# Mutating a nanobody against a HEPN domain protein

The starting design was a 126-residue nanobody (VHH) set against a helical surface of a HEPN domain-containing protein from Candidatus Gottesmanbacteria. All structures and changes in binding described here were predicted, and none was measured.

Target, possibly one domain of the protein: MKKTNPSDWLFFAQSDLDGARILAHDGIYHIACFHCQQAAEKALKAYILSTGKVPPKVHTLQELAERAAKTLREIEQFRRQLIVLDTFYIPTRYPDALPGSLPEGLPTKRDAEEAITMAEQLLTLTQEHI

Starting nanobody: EVQLVESGGGLVQPGGSLRLSCAASGRTDDIGMMAWFRQAPGQEREFVAGISWSGLLTLYADSVRGRFTNSRDNSKNTLYLQMNSLRAEDTAVYYCAAQRPMARGAVTRRGNADYWGQGTLVTVSS

Predicted structure:
């Protein structure tokens, strides 16, 4: 049976980030932010898997970061922004929910740029330690 | 079209403090991550600290963690580096750097910076 390995997670993390850039260039900021959340999730799962552990299913970025930080403490530097990034994930089981929704409205251009910045820095960090 | 100007360098004794400033001007909407790098004589320029536009992401080199604090004031387009507990090995020219929004690559690598200041000298000596 084929198992997902760290490089598969990193490939899909990079794909989400590339997609987020395209969406942000076209002004679709809320969906760009959603893909940044997905990129961060996959980057953290890639790292956790690379340590010989099974990445948890259906967990927040904060929980993934807590587990990853046990062996890569630099991840603690991302904690505050990962909380914001978690707000961009909406479960597909609730069709009235909107991806990327925020209490004060949809994400702005600056919100998308910040999300892309965080995802790029996190993906780079995890790639360097896998 | 983006200019970065550092200030606040000087001579300080070991254990002392300094605060560096970096004023950004021009197309400041073309600035995402900002960072401090430093270069000691005969060494390559190395990453010191980075900060995202919102300030929620702050990155530090291990050698300065706990001693240096990076911050930015977007209303003044100014980056700050508070340096405490200074050591002789902190002696260097300190450079302000910035990436464009949505830049590829880690801010921690000097090759990924889009804009550079001219530097300010910090000397830590008895």
């Amino acid at each position: 049976m084929k198992k997902t390995n760290p490089s598969d997670w990193l490939f899909f993390a990079q794909s989400d980030l590339d997609g987020a850039r395209i969406l942000a260039h076209d002004g679709i900021y809320h969906i760009a932010c959603f893909h940044c959340q997905q990129a961060a999730e996959k980057a953290l799962k890639a790292y956790i898997l690379s340590t010989g552990k099974v990445p948890p299913k259906v967990h927040t970025l904060q929980e993934l970061a807590e587990r990853a930080a046990k062996t890569l403490r630099e991840i603690e530097q991302f904690r505050r922004q990962l909380i914001v990034l978690d707000t961009f994930y909406i479960p597909t089981r609730y069709p009235d929910a909107l991806p990327g929704s925020l209490p004060e409205g949809l994400p702005t251009k600056r919100d998308a740029e910040e999300a892309i910045t965080m995802a790029e820095q996190l993906l780079t960090l995890t790639q360097e330690h896998i | 079209e983006v200019q970065l100007v550092e200030s606040g360098g000087g001579l300080v004794q070991p254990g002392g403090s300094l605060r560096l400033s970096c004023a950004a001007s021009g197309r400041t909407d073309d600035i995402g991550m900002m960072a401090w790098f430093r270069q000691a004589p005969g060494q390559e320029r190395e990453f010191v600290a980075g900060i995202s536009w919102s300030g929620l992401l702050t990155l530090y080199a291990d050698s300065v963690r706990g001693r240096f604090t990076n911050s930015r004031d977007n209303s003044k387009n100014t980056l700050y580096l508070q340096m405490n507990s200074l050591r002789a090995e902190d002696t260097a020219v300190y450079y302000c750097a910035a990436q464009r929004p949505m830049a590829r690559g880690a801010v921690t690598r000097r090759g990924n910076a889009d804009y550079w200041g001219q530097g300010t000298l910090v000397t830590v000596s008895s």

Residues are numbered sequentially along each chain, not by an antibody convention, and all mutations were in the nanobody.

Its CDR2 loop hydrogen-bonded to target Glu114 through Ser52, Trp53 and Ser54, while Leu56, Leu57 and Leu59 lay against the region around target Phe78. CDR3 stretched from target Asp18 and Arg21 across Glu120 and Gln121 to Glu128. CDR1 touched target Arg110 and Thr117, and framework Asp62 formed a salt bridge with target Arg73.

## p.Gly105Asp + p.Val107Leu

Computed binding went down sharply relative to the starting design. The backbone of binder Gly105 had hydrogen-bonded to target Glu120 and Gln121, and Val107 had both packed against Gln121 and bonded to it through its backbone. The replacements only grazed these residues. An aspartate near Glu120 could have been repelled, and the longer leucine could have displaced the loop, but the variant did not separate these effects.

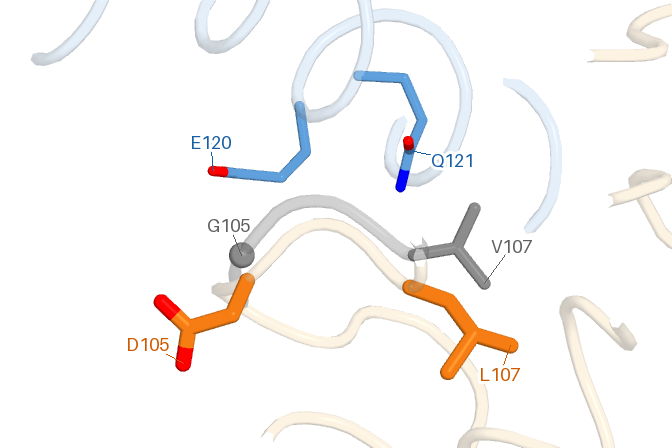
The p.Gly105Asp + p.Val107Leu mutations near target Glu120 and Gln121, with old side chains gray, new ones orange and target residues blue. These views use one predicted model apiece and draw its polar contacts as dashes; some don't hold up in repeat predictions, and the text doesn't count them.

## p.Leu56Ile + p.Leu57Arg

This pair sent computed binding far down, and the nanobody could not be placed reliably. Binder Leu56 had rested on target Arg80 and Gln81, and Leu57 on Phe78 and Gln121. Isoleucine branches closer to the backbone than leucine, and arginine brought charge to a largely nonpolar contact. Either might have spoiled the fit.

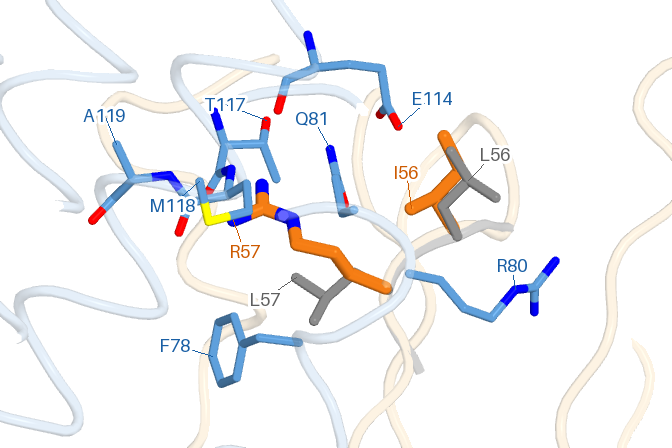
The p.Leu56Ile + p.Leu57Arg variant overlaid on the earlier pose, with target residues including Phe78, Arg80 and Gln81.

## p.Ala103Ile

One mutation was enough to bring computed binding down steeply and leave the pose uncertain. Binder Ala103 had hydrogen-bonded to target Arg21 through its backbone. Isoleucine has the same backbone groups, so its bulky, branched side chain probably kept the loop from approaching as closely.

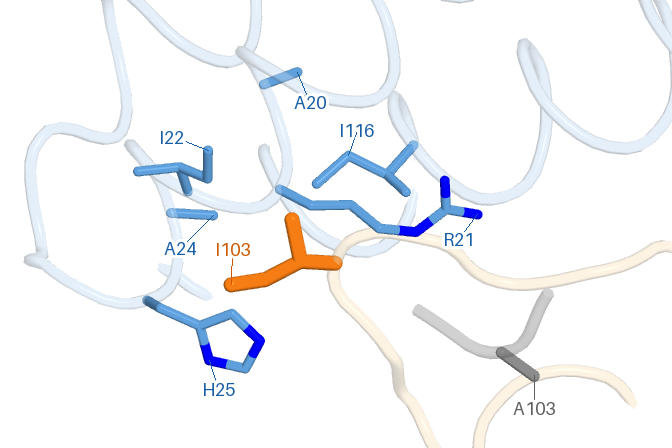
The p.Ala103Ile variant overlaid on the earlier pose, near target Arg21, Ala24 and His25.

## p.Ser54Tyr + p.Arg104Tyr

With these tyrosines, computed binding went down a long way and no dependable complex emerged. Binder Ser54 had bonded to target Glu114 through both backbone and side chain. Binder Arg104 had formed a salt bridge with target Asp18 while lying against the like-charged Arg21. Tyrosine could not supply that salt bridge, although the ring at position 54 may also have contributed.

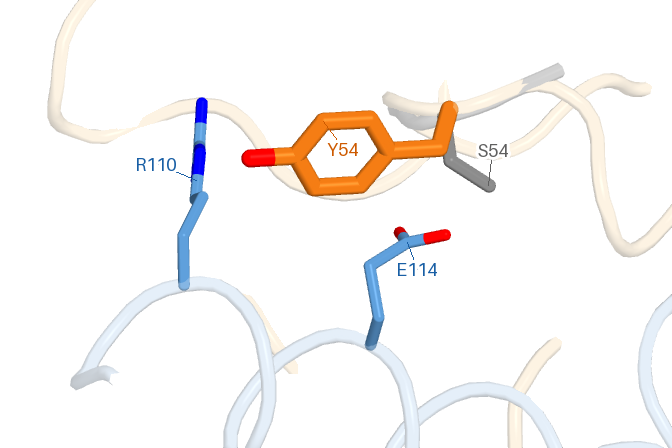
The p.Ser54Tyr mutation overlaid on the earlier pose, beside target Arg110 and Glu114.

## p.Leu59Ile + p.Ala106Val

Modest as the substitutions looked, computed binding went down greatly. Binder Leu59 had packed on target Gln77 and Phe78, whereas Ile59 only brushed Gln77 and Gln121. Val106 kept alanine's contact with target Thr124 and also reached Gln121.

Elsewhere, binder Leu56 lost its packing on target Gln81, Gly105 its bond to Glu120, and Val107 its packing on Gln121. These scattered losses suggested that one or both β-branched residues had shifted the way the nanobody sat.

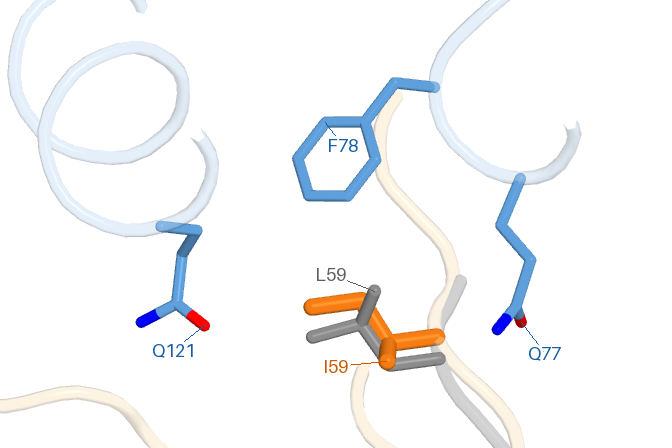
The p.Leu59Ile mutation with target Gln77, Phe78 and Gln121.

## p.Met102Val

Computed binding went far down, with no trustworthy pose. Binder Met102 had packed against target Glu113 and Ile116 while its backbone bonded to Arg21. Valine is also hydrophobic, but it is short and branched, and probably could not reach the surface covered by the flexible methionine.

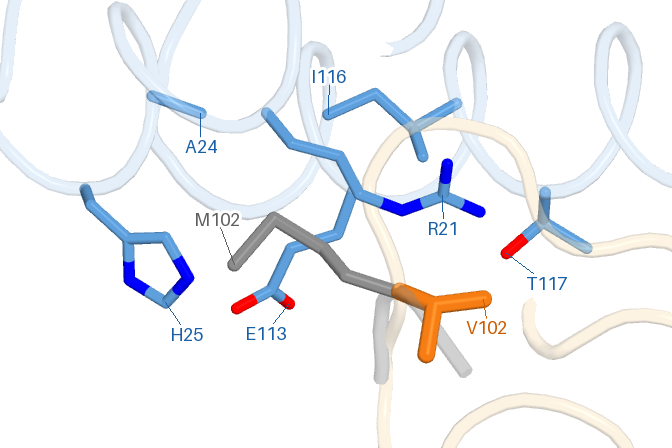
The p.Met102Val variant overlaid on the earlier pose, with target residues including Arg21, Glu113 and Ile116.

## p.Ala106Pro

Computed binding went up, and this variant became the best design so far, so Pro106 was carried forward. Proline packed on target Thr124 just as alanine had, and no new contact explained the gain. Its ring restricts the backbone, which may have held binder Gly105 and Val107 in a shape suited to the target helix. The earlier valine at this position would have offered less of that restraint.

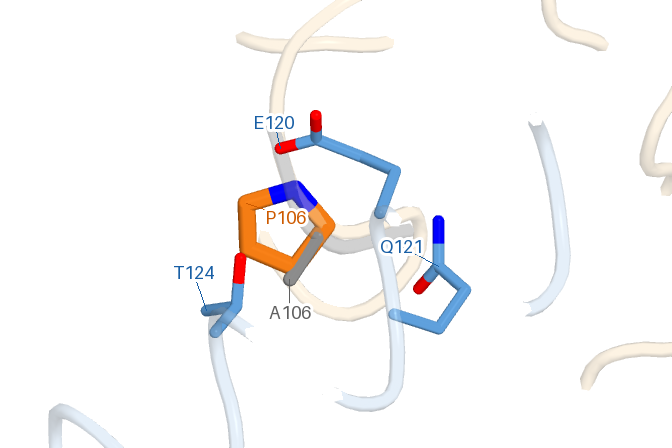
The p.Ala106Pro mutation beside target Glu120, Gln121 and Thr124.

## p.Gly105Gln + p.Val107Gln

Against the Pro106 design, computed binding went down heavily and the placement became unreliable. Binder Gly105 had bonded through its backbone to target Glu120, and Val107 had bonded to and packed on Gln121. Glutamine is uncharged, so the repulsion suggested for Asp105 could not explain both results. A need for compact residues here would fit both, although neither position was changed alone.

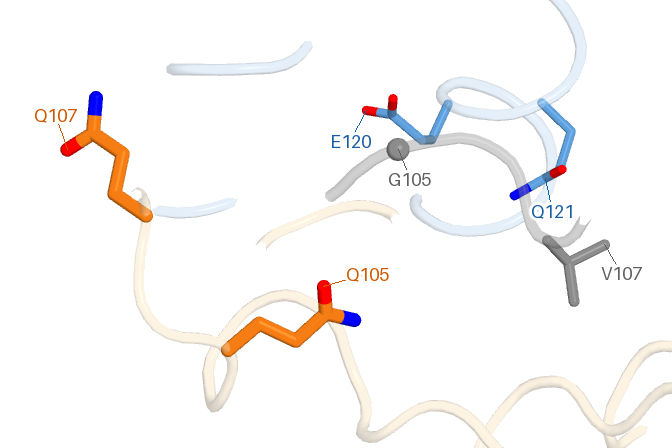
The p.Gly105Gln + p.Val107Gln variant overlaid on the earlier pose, near target Glu120 and Gln121.

## p.Ser52Arg

The arginine drove computed binding sharply down and left the binding mode unresolved. Binder Ser52 had hydrogen-bonded to target Glu114. Arginine can pair with glutamate, but a site within reach of a short serine probably had no room for so long a side chain.

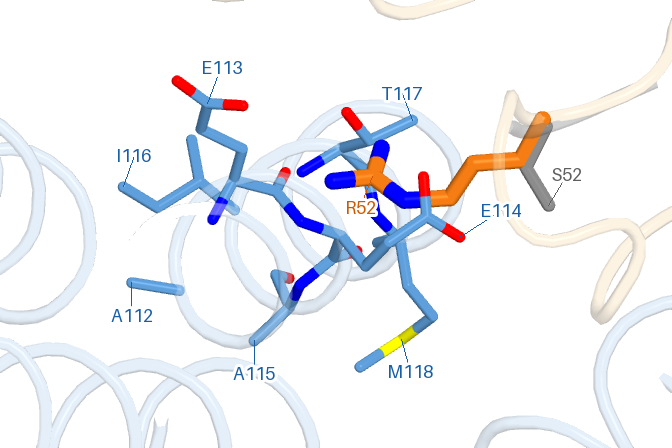
The p.Ser52Arg variant overlaid on the earlier pose, with target residues including Glu114, Thr117 and Met118.

## p.Gly32Trp + p.Ser54Lys

Here computed binding went down by a wide margin, without a credible pose. Binder Gly32 had only skimmed target Arg110, and Ser54 had bonded to Glu114. Tryptophan may have crowded CDR1, while lysine removed the serine hydroxyl and brought positive charge near Arg110. Their separate effects remained unknown.

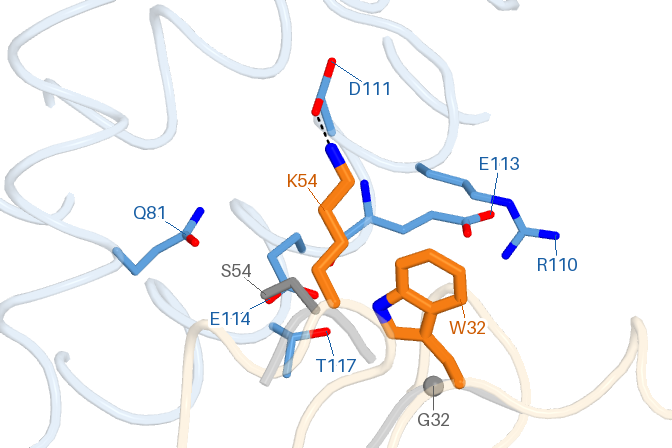
The p.Gly32Trp + p.Ser54Lys mutations, with target residues including Arg110, Glu113 and Glu114.

## p.Ile31Tyr + p.Leu56Thr

A large fall in computed binding followed. Binder Tyr31 preserved the backbone bond to target Arg110, while Thr56 exchanged leucine's packing on Arg80 and Gln81 for a hydrogen bond to Gln81. Binder Leu57 gained contact with target Met118, and Trp53 stopped packing on Glu114. The new hydrogen bond may have been a poor trade for nonpolar coverage, though the tyrosine could also have been responsible.

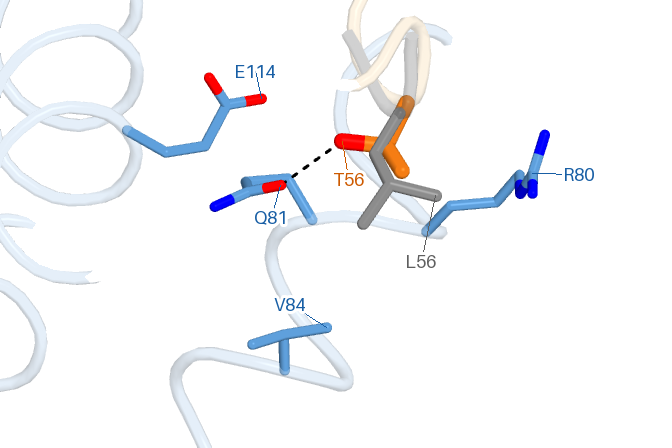
The p.Leu56Thr mutation with target Arg80, Gln81, Val84 and Glu114.

## p.Ile31Leu

Computed binding stayed about level, and Ile31 was retained. Both residues bonded to target Arg110 through the backbone, which plausibly explained why a side chain of similar size made little difference.

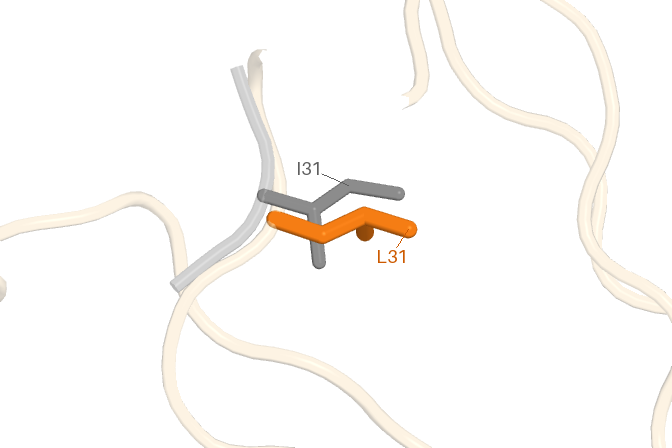
The p.Ile31Leu mutation, with no target residue near enough to be drawn.

## p.Ser54Met

There was little change in computed binding, so Ser54 stayed. Methionine gave up the side-chain hydrogen bond to target Glu114 but kept the backbone bond and packing. New backbone bonds joined binder Gly55 to target Arg80 and binder Leu56 to Glu114, and Met33 reached target Gln121. Meanwhile, binder Trp53 lost its packing on Glu114, and Leu56 its packing on Arg80.

These changes apparently balanced. Loss of the serine hydroxyl alone therefore seemed unlikely to explain the earlier variants containing Tyr54 or Lys54.

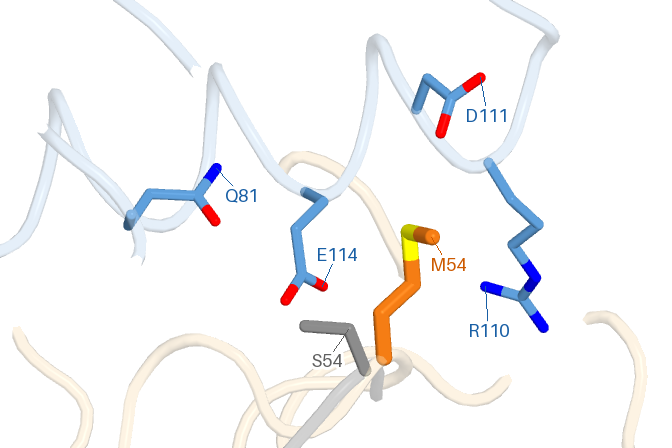
The p.Ser54Met mutation with target Gln81, Arg110, Asp111 and Glu114.

## p.Trp53Ser + p.Leu56Gln

Computed binding went down drastically, and the nanobody's position became doubtful. Binder Trp53 had covered target Arg110 and Glu114, with a backbone bond to the latter, and Leu56 had covered Arg80 and Gln81. Charged and polar side chains have hydrocarbon stems that can support nonpolar packing. Serine and glutamine probably covered those stems less well.

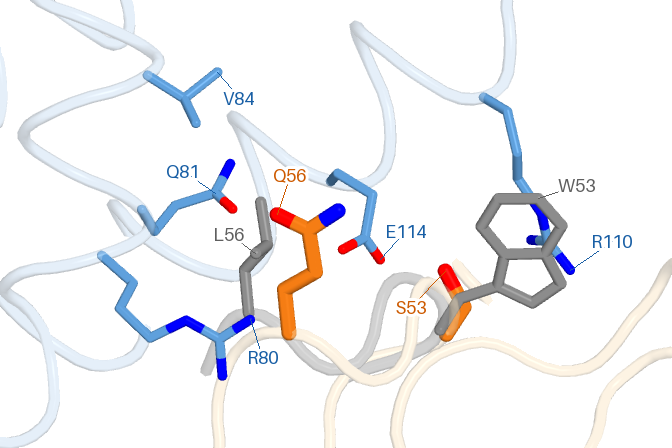
The p.Trp53Ser + p.Leu56Gln variant overlaid on the earlier pose, with target Arg80, Gln81, Val84, Arg110 and Glu114.

## p.Leu59Trp + p.Ala103Pro

Together these took computed binding far down and gave no convincing complex. Tryptophan may have been too large for binder Leu59's place against target Gln77 and Phe78. Proline may have bent binder position 103 away from its backbone bond to target Arg21. Like the earlier isoleucine, it also added bulk close to the main chain.

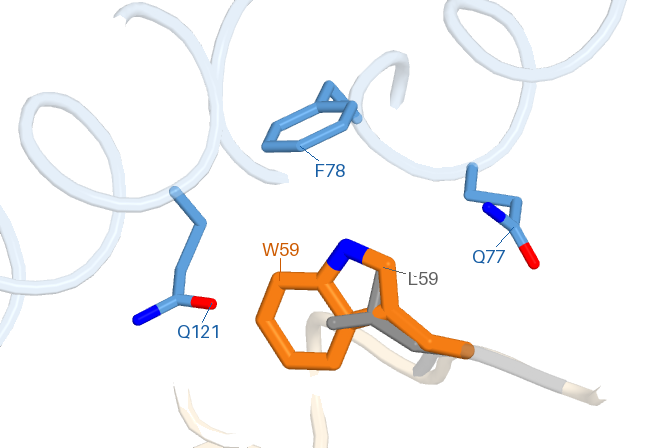
The p.Leu59Trp mutation overlaid on the earlier pose, with target Gln77, Phe78 and Gln121.

## p.Thr58Asn + p.Ala113Leu

With this pair computed binding went up, and both mutations joined Pro106 in the best design so far. Binder position 58 only grazed target Gln77 before and after, and binder position 113, in CDR3, made no persistent target contact. Elsewhere, binder Met33 gained packing on target Gln121, while Ile31 lost its bond to Arg110 and Trp53 its packing on Glu114.

The contacts did not explain the improvement. An indirect effect on loop shape was possible, but neither mutation could be credited alone.

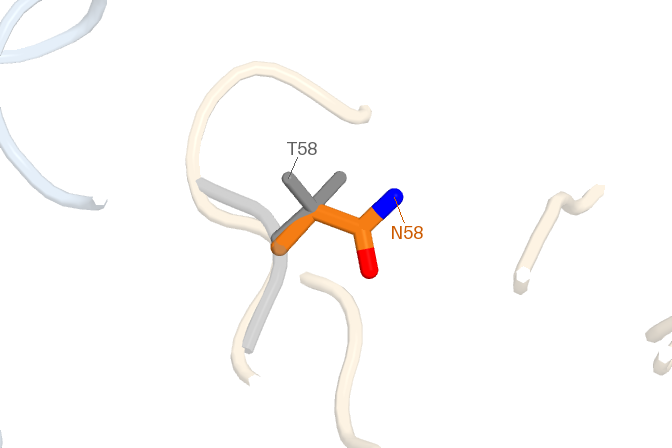
The p.Thr58Asn mutation, with no target residue close enough to appear.

## p.Leu59Val + p.Arg104Glu

Computed binding went down relative to that new design, and the pair was not kept. Binder Val59 still packed on target Gln77 but no longer on Phe78. Glu104 stayed against target Arg21 and removed the like-charge pairing, yet formed no salt bridge with it, and the bridge to Asp18 disappeared. Either loss could have outweighed the relief from repulsion.

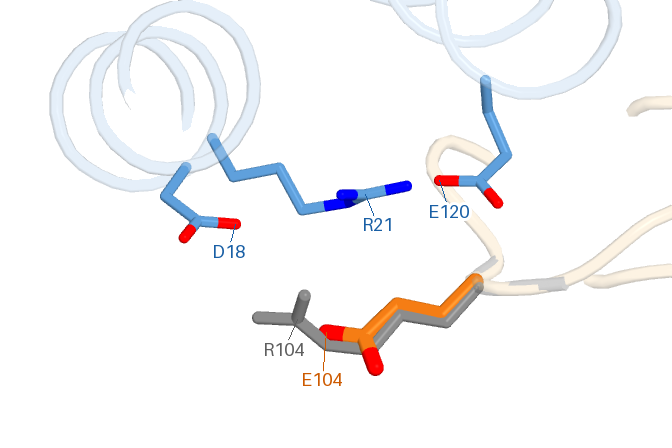
The p.Arg104Glu mutation with target Asp18, Arg21 and Glu120.

## The resulting design

The best design overall carried p.Thr58Asn + p.Ala106Pro + p.Ala113Leu. Its computed binding was far above that of the starting nanobody, and its interface was predicted with confidence.

Final nanobody: EVQLVESGGGLVQPGGSLRLSCAASGRTDDIGMMAWFRQAPGQEREFVAGISWSGLLNLYADSVRGRFTNSRDNSKNTLYLQMNSLRAEDTAVYYCAAQRPMARGPVTRRGNLDYWGQGTLVTVSS

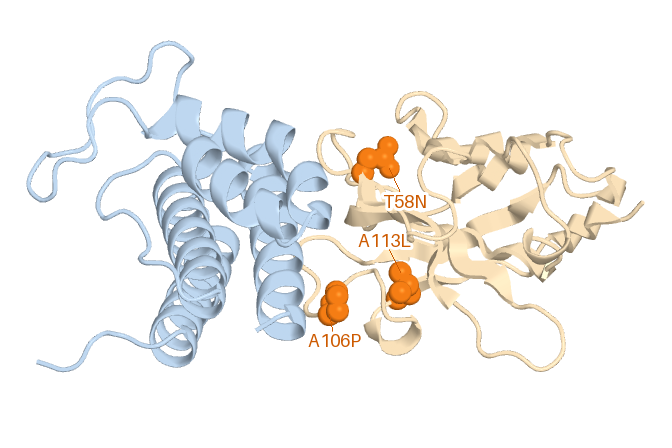
The whole final complex, with the target pale blue, the nanobody pale orange and the side chains that differ from the start as orange spheres.

## What the predictions favored

In CDR3, the predictions favored a long, flexible methionine at binder position 102 against target Glu113 and Ile116, a small alanine at 103 beside Arg21, and proline at 106 against Thr124. Paired mutations gave weaker support for compact Gly105 and Val107, whose backbones bonded to the target's Glu120 and Gln121 region, and for Arg104 opposite target Asp18.

In CDR2, they favored a small hydrogen-bonding residue at 52 facing target Glu114, while position 54 accepted serine or methionine. The best design also kept Trp53 on target Arg110 and leucines at 56, 57 and 59 across the Gln77 to Gln81 surface, though these were only tested in pairs. Asn58 and Leu113 were favored together, for reasons that remained unclear.

The changes to avoid, according to the predictions, were those that added bulk where the backbone lay close to the target, shortened or made polar the nonpolar packing residues, or introduced a complementary charge without room for it.